Side-chain preferences of an antibody Fv against an Adineta LTD domain-containing protein

A loop glutamate stands out in this site on the LTD domain-containing protein from Adineta, because it closes a run of charged residues just ahead of a strand bearing valine and isoleucine. A binder here meets charged and hydrophobic surfaces side by side.

The target sequence is: MEMNTNIDANASEQSNEIQAKPTVQRSAKGPVCIDECSFDGKYIQLANTSALKDADLSGWCLVRSIDNAPEISFTMPANCKLEKRKTVRIYAGNQDGGKSSCDLVSSDFDTWGVGHVIVTRLLNRDKDEKAVHIQRFLS

The starting antibody Fv is: VH: QVQLQESGPGLVKPSQTLSLTCSFSGFSLSTGIYGVGWIRQPSGKGLEWLAYIKSKGVIRYNPSLKSRLTISKDTSKNQVSLKITSVTAADTAVYFCARLRGHYFDYWGQGTLVTVSS VL: DIQMTQSTSSLSASVGDRVTITCRASQRIEGLLAWYQQKPGKAVKLLIYYANILKSGVPSRFSGSGSGTDYTLTISSLQQEDFATYFCQQEYSDPLTFGQGTKLEIK

The two are predicted to dock like this:
Amino acid sequence: MEMNTNIDANASEQSNEIQAKPTVQRSAKGPVCIDECSFDGKYIQLANTSALKDADLSGWCLVRSIDNAPEISFTMPANCKLEKRKTVRIYAGNQDGGKSSCDLVSSDFDTWGVGHVIVTRLLNRDKDEKAVHIQRFLS
Amino acid sequence: QVQLQESGPGLVKPSQTLSLTCSFSGFSLSTGIYGVGWIRQPSGKGLEWLAYIKSKGVIRYNPSLKSRLTISKDTSKNQVSLKITSVTAADTAVYFCARLRGHYFDYWGQGTLVTVSS
Amino acid sequence: DIQMTQSTSSLSASVGDRVTITCRASQRIEGLLAWYQQKPGKAVKLLIYYANILKSGVPSRFSGSGSGTDYTLTISSLQQEDFATYFCQQEYSDPLTFGQGTKLEIK
């Protein structure tokens, strides 16, 4: 019944270290949001904030643009369900499997990337934008 | 580089069907995350979104005009077409096509004027 | 439908001025707002998307801000080439809607 699984308490500790103090802007058109984008390009975390409904993410797409460069993308596999009040991480490469709660790994690239302005979008099967997460790092 | 160019008839008589074509280069509508939309601007007036079509074939129309609009694509020719039936003088405008990314238009054509006159 | 309002239809300014153009949405749009520049005889150009992200190639004197229903475009030091009409557009929901435009004229 808890809304989020234990998002790692470690995430708050690790966020204390060397950060550029990015500004973050986010929005969502529905219960599935982009909850967290790691500063090191390792993962993107999605959350289902609904207390009532699981979300079928099969065929949904994460798209990232860094400093206006051409986008990289990851398409959710078939049978990809994000349960109510749960989260999922999508890791780049197979670099870090230390948190076994990760459902997904993209083998198409070794990093989600780093840069000064990072725009991450979640698109449904119809390519409608359902969530946006924007990190802006100073200098 | 992304480029879009509109072509149309220039002059159309009332009650006829207005047909417009957007030819584009620098991206594809066969796959990917982009779309192409149509926006018009009557002389001295603001911009009105008409329709868009996305790479997966998803189509959206402005509800105020939906009964008169048809948008389609030919991905092999990198073209998108718009038809507006039963035109009147109110359809006189400059017509733009533009690349849709998310819900904003990042590259636009120069526009083509269409005049509806008897 | 989300109505976008640019309360100022025309604005006079001189080269070097700081100019602010405003846009208001009829409901909250969560920072999903674009700004466009239109000059006669030329293609419309995207300047800013998601309220404050500058499109590649747009000069840094342009900036955007705002949240909720109230948004602004700022030109920090106006140049000769910046005299144009500026439109906002909400990116939040269909039908996609534009403000009526603000024409920036030479004083």

Binder residues are marked HC for the heavy chain or LC for the light chain and are numbered sequentially along each; unmarked residues belong to the target. Each design is compared with its parent, the best design up to that point. All structures and binding effects come from computation, not measurement.

The model suggests that HC G32Y leaves affinity for the target far lower than before. In the parent, this CDR-H1 glycine only grazes Lys127. The variant has no reliable pose, but a plausible reading is that the loop needs the small size or backbone freedom of glycine.

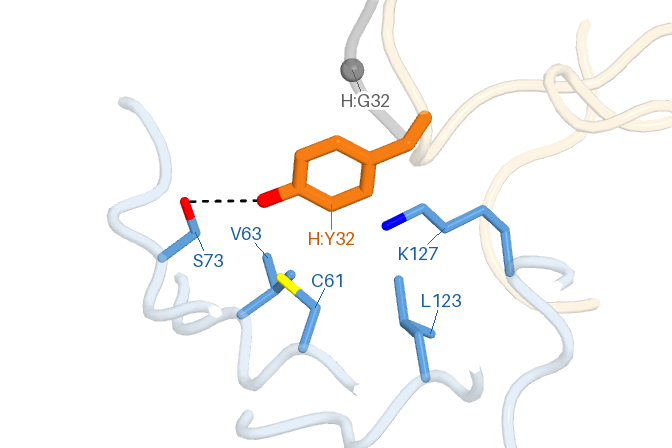
HC G32Y is shown near Val63, Leu123 and Lys127, with the old residue gray, the new side chain orange and target residues blue. Each close-up shows one of several predicted models, with close polar atoms joined by dashes; some don't hold up in repeat predictions, and the text doesn't count them.

The binder bearing LC E30W is predicted to hold the target far less well than the parent. The CDR-L1 glutamate rests against Ser27 and hydrogen-bonds to the backbone of Ala28. A bulky indole probably cannot reproduce this polar fit, although its placement is uncertain.

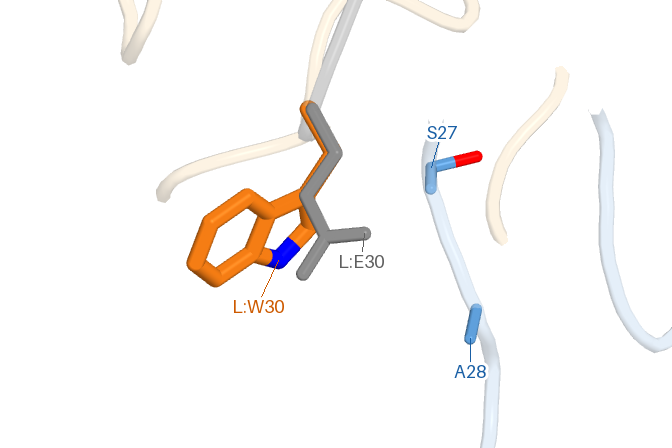
LC E30W is laid onto the parent's pose beside Ser27 and Ala28.

For LC Y50F, the prediction is a severe impairment. This CDR-L2 tyrosine lies against Val119, Glu129, Val132 and Ile134, and hydrogen-bonds to Gln25 through its backbone and to Glu129 through its side chain. Phenylalanine lacks only the hydroxyl, which implicates the Glu129 bond, though no dependable structure confirms this.

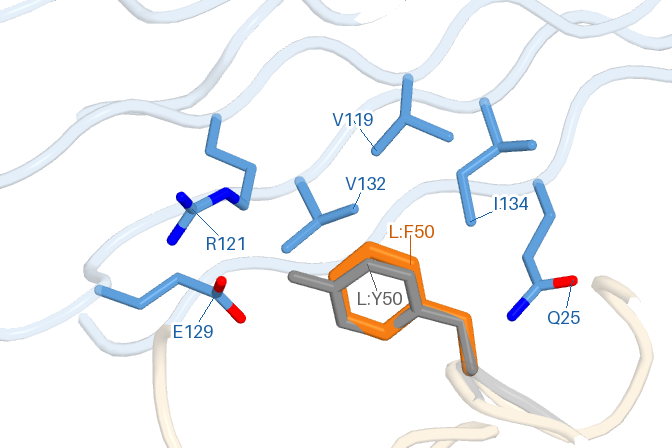
LC Y50F is overlaid on the parent's pose among Val119, Glu129, Val132 and Ile134.

Modelling indicates that HC K54E leaves affinity much lower. The CDR-H2 lysine sits against Lys127, hydrogen-bonds to its backbone and forms a salt bridge with Asp128. The mutant complex is unresolved, but reversing the charge would be expected to turn that attraction into repulsion.

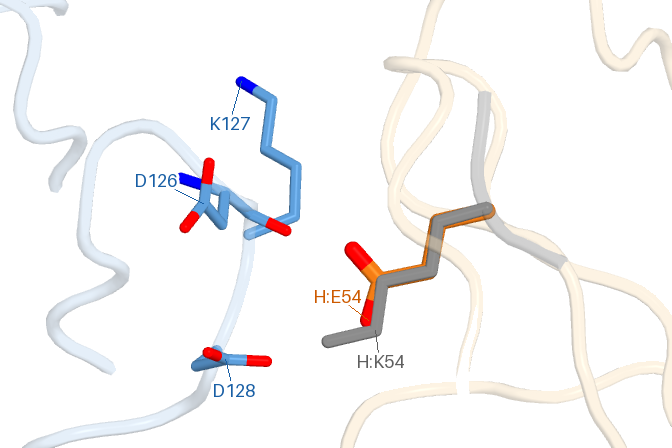
HC K54E is placed on the parent's pose near Asp126, Lys127 and Asp128.

With HC G102I, the binder is expected to attach far more weakly than the parent. This CDR-H3 glycine lightly brushes Arg121 and Glu129. A branched side chain may crowd them or distort the binder's loop, and the model settles on no clear arrangement.

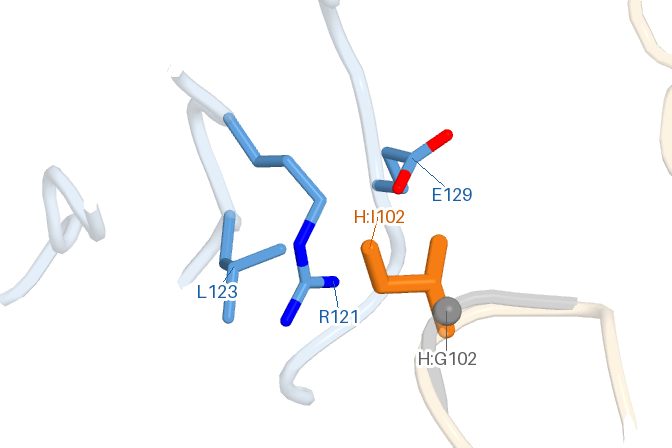
HC G102I is superimposed on the parent's pose with Arg121, Leu123 and Glu129.

HC R60Y is computed to be a probable impairment. The CDR-H2 arginine makes its own salt bridge to Asp128, which a neutral tyrosine cannot replace. The new contacts are uncertain, but the result suggests that this aspartate favors positive partners.

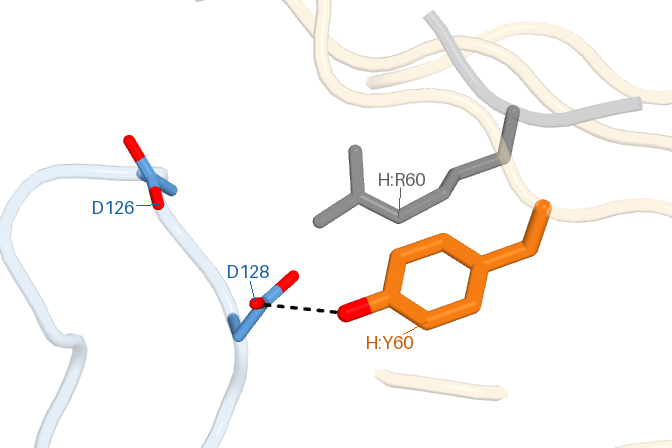
HC R60Y appears beside Asp126 and Asp128.

The calculations put affinity lower after HC G32A. Only a methyl group is added to the glycine bordering Lys127, yet the binder can no longer be placed with confidence. Alanine costs less than tyrosine, consistent with a position where added bulk is progressively harder to accommodate.

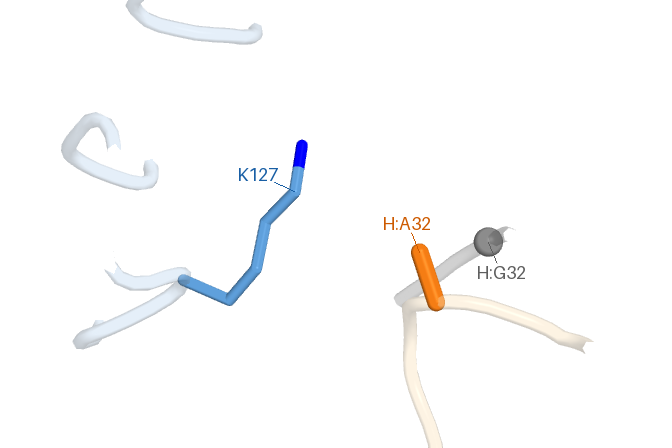
HC G32A is shown next to Lys127.

The design carrying LC S56Y is predicted to bind less well than the parent. The CDR-L2 serine nestles against Asn68 in a target loop. An aromatic ring may be too large for that contact, although no trustworthy pose is available to show it.

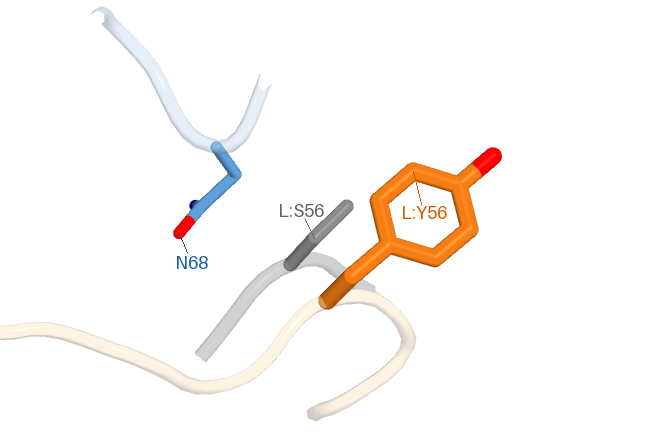
LC S56Y is drawn with Asn68.

For LC L54Q, the forecast is little or no change. The CDR-L2 leucine hydrogen-bonds to Asn68 through its backbone, whereas glutamine scarcely reaches that residue. Neither the bond nor the leucine side chain seems to contribute much, and the parent is retained.

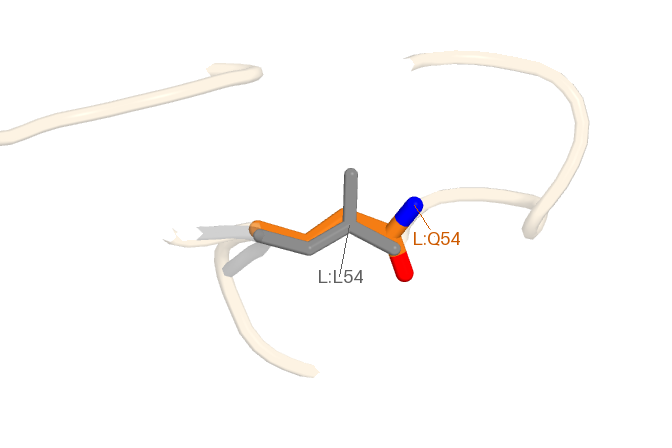
LC L54Q is shown with no target residue close enough to draw.

The model suggests that HC K56W lowers affinity sharply. The CDR-H2 lysine lies along Lys127, within the charged loop running from Arg125 to Glu129. A rigid, largely nonpolar tryptophan may suit these surroundings poorly, but its contacts cannot be assigned.

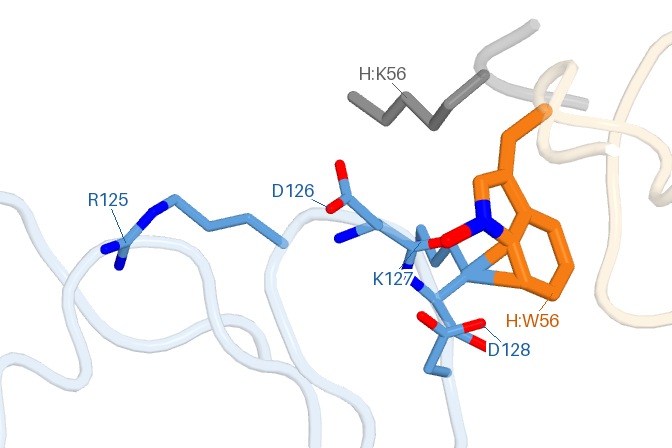
HC K56W appears with Arg125, Asp126, Lys127 and Asp128.

The binder bearing LC Y92I is expected to hold the target much more weakly than the parent. This CDR-L3 tyrosine bonds to Lys29 through its backbone, as isoleucine could in principle also do. The variant yields no credible pose, and the contacts do not explain so large a loss.

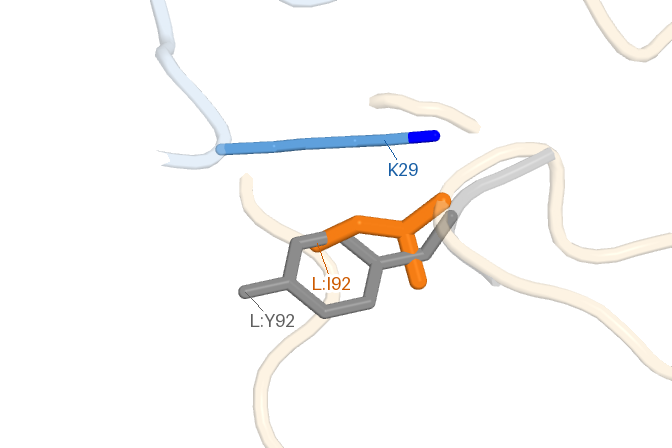
LC Y92I is shown beside Lys29.

LC L32D registers in the model as a major impairment. The CDR-L1 leucine makes only glancing contact with Ser27, Lys29, Glu129 and Val132. Aspartate, whose position is left undetermined, offers less nonpolar surface and may be repelled by Glu129.

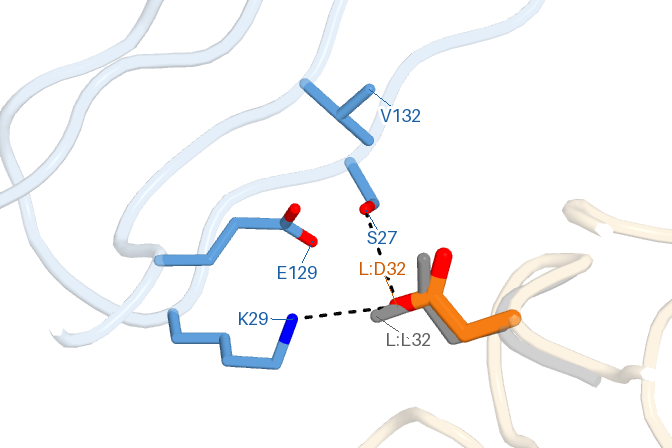
LC L32D is drawn among Ser27, Lys29, Glu129 and Val132.

Modelling indicates that HC R101D leaves affinity higher than before. The CDR-H3 arginine contacts Glu71 and forms a salt bridge with it, but also lies near the positive Arg121. Aspartate pairs with Arg121 instead, which apparently outweighs the loss of both the Glu71 bridge and a contact between HC Ile33 and Val63. This design becomes the parent.

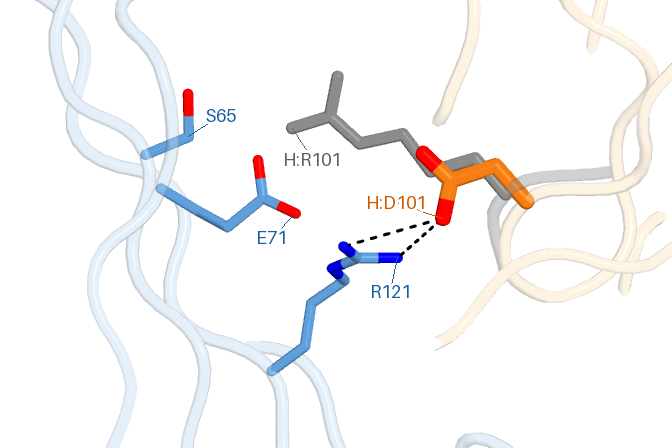
HC R101D appears with Ser65, Glu71 and Arg121.

With LC L32W added, the binder is predicted to grip the target better than its parent. Where leucine hardly reaches the surface, tryptophan hydrogen-bonds to Ser27 and spreads over Ser27, Lys29, Glu129, Ala131 and Val132, probably filling underused space. Elsewhere, HC His103 gains contact with Asp128, while LC Glu30 stops packing against Ser27. The mutation is carried forward with HC R101D.

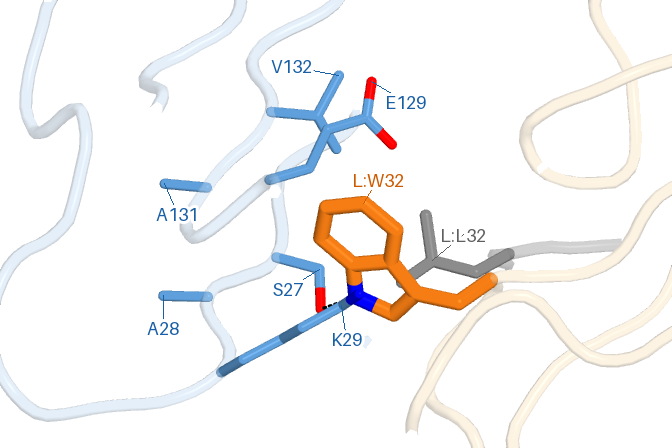
LC L32W is shown among Ser27, Lys29, Glu129, Ala131 and Val132.

For HC I33E, the prediction is a large impairment. The CDR-H1 isoleucine leans on Leu123 and Lys127. Although glutamate might pair with the lysine, placing a charge against the leucine is presumably costly. No convincing pose emerges, and the parent stands.

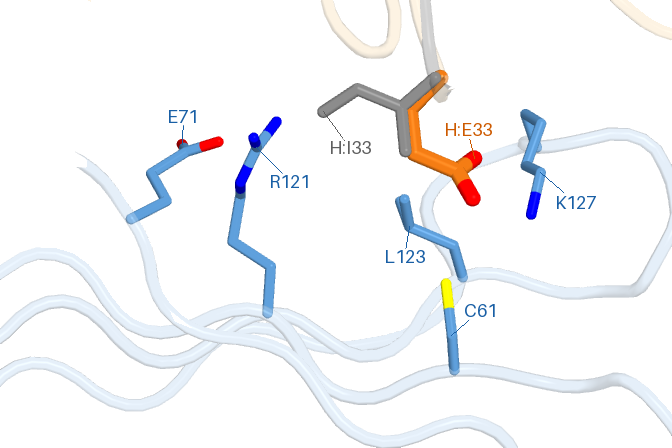
HC I33E is laid onto the parent's pose near Glu71, Leu123 and Lys127.

The calculations put affinity far higher after HC Y104R. The CDR-H3 tyrosine merely skims Arg121 and Glu129, whereas arginine forms a salt bridge with Glu129. That pairing seems to outweigh the nearby positive charge of Arg121 and the loss of packing between HC Lys56 and Lys127 and between LC Ile53 and Val119. The mutation is kept.

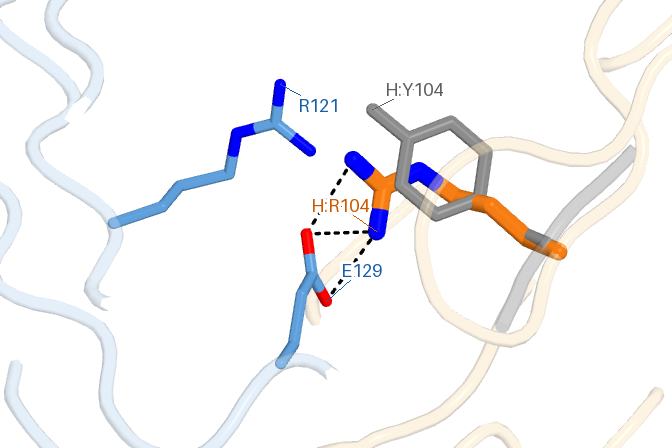
HC Y104R is drawn with Arg121 and Glu129.

The best design of the series combines HC R101D/Y104R with LC L32W. It has a confidently modelled interface and is predicted to bind far better than the starting Fv.

Its sequence is: VH: QVQLQESGPGLVKPSQTLSLTCSFSGFSLSTGIYGVGWIRQPSGKGLEWLAYIKSKGVIRYNPSLKSRLTISKDTSKNQVSLKITSVTAADTAVYFCARLDGHRFDYWGQGTLVTVSS VL: DIQMTQSTSSLSASVGDRVTITCRASQRIEGWLAWYQQKPGKAVKLLIYYANILKSGVPSRFSGSGSGTDYTLTISSLQQEDFATYFCQQEYSDPLTFGQGTKLEIK

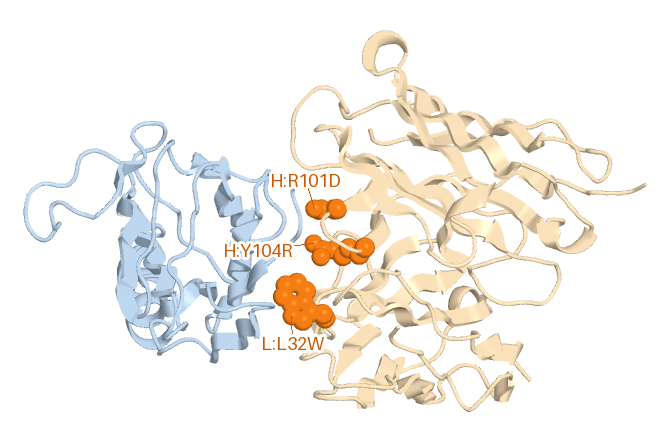
The whole final complex shows the target in pale blue, the binder in pale orange and the side chains that differ from the start as orange spheres.

The predictions favor a binder that matches the target's charges with its heavy chain and covers the neighboring strands with light-chain aromatics. Positive side chains at HC 54 and HC 60 suit Asp128, arginine at HC 104 suits Glu129, and aspartate at HC 101 suits Arg121, even with Glu71 and Glu129 nearby. LC 32 does best with a broad tryptophan, and LC 50 with a tyrosine whose ring covers Val119, Val132 and Ile134 while its hydroxyl reaches Glu129. Hydrophobic isoleucine at HC 33 complements Leu123.

The models also favor keeping glycine at HC 32 and HC 102, and tyrosine at LC 92, whereas LC 54 tolerates glutamine. They disfavor acidic residues at HC 33, HC 54 and LC 32, and bulky aromatics in place of the polar residues at HC 56, HC 60, LC 30 and LC 56. Light contact alone is a poor sign of spare room, since enlargement is predicted to help at LC 32 but to harm at both glycines.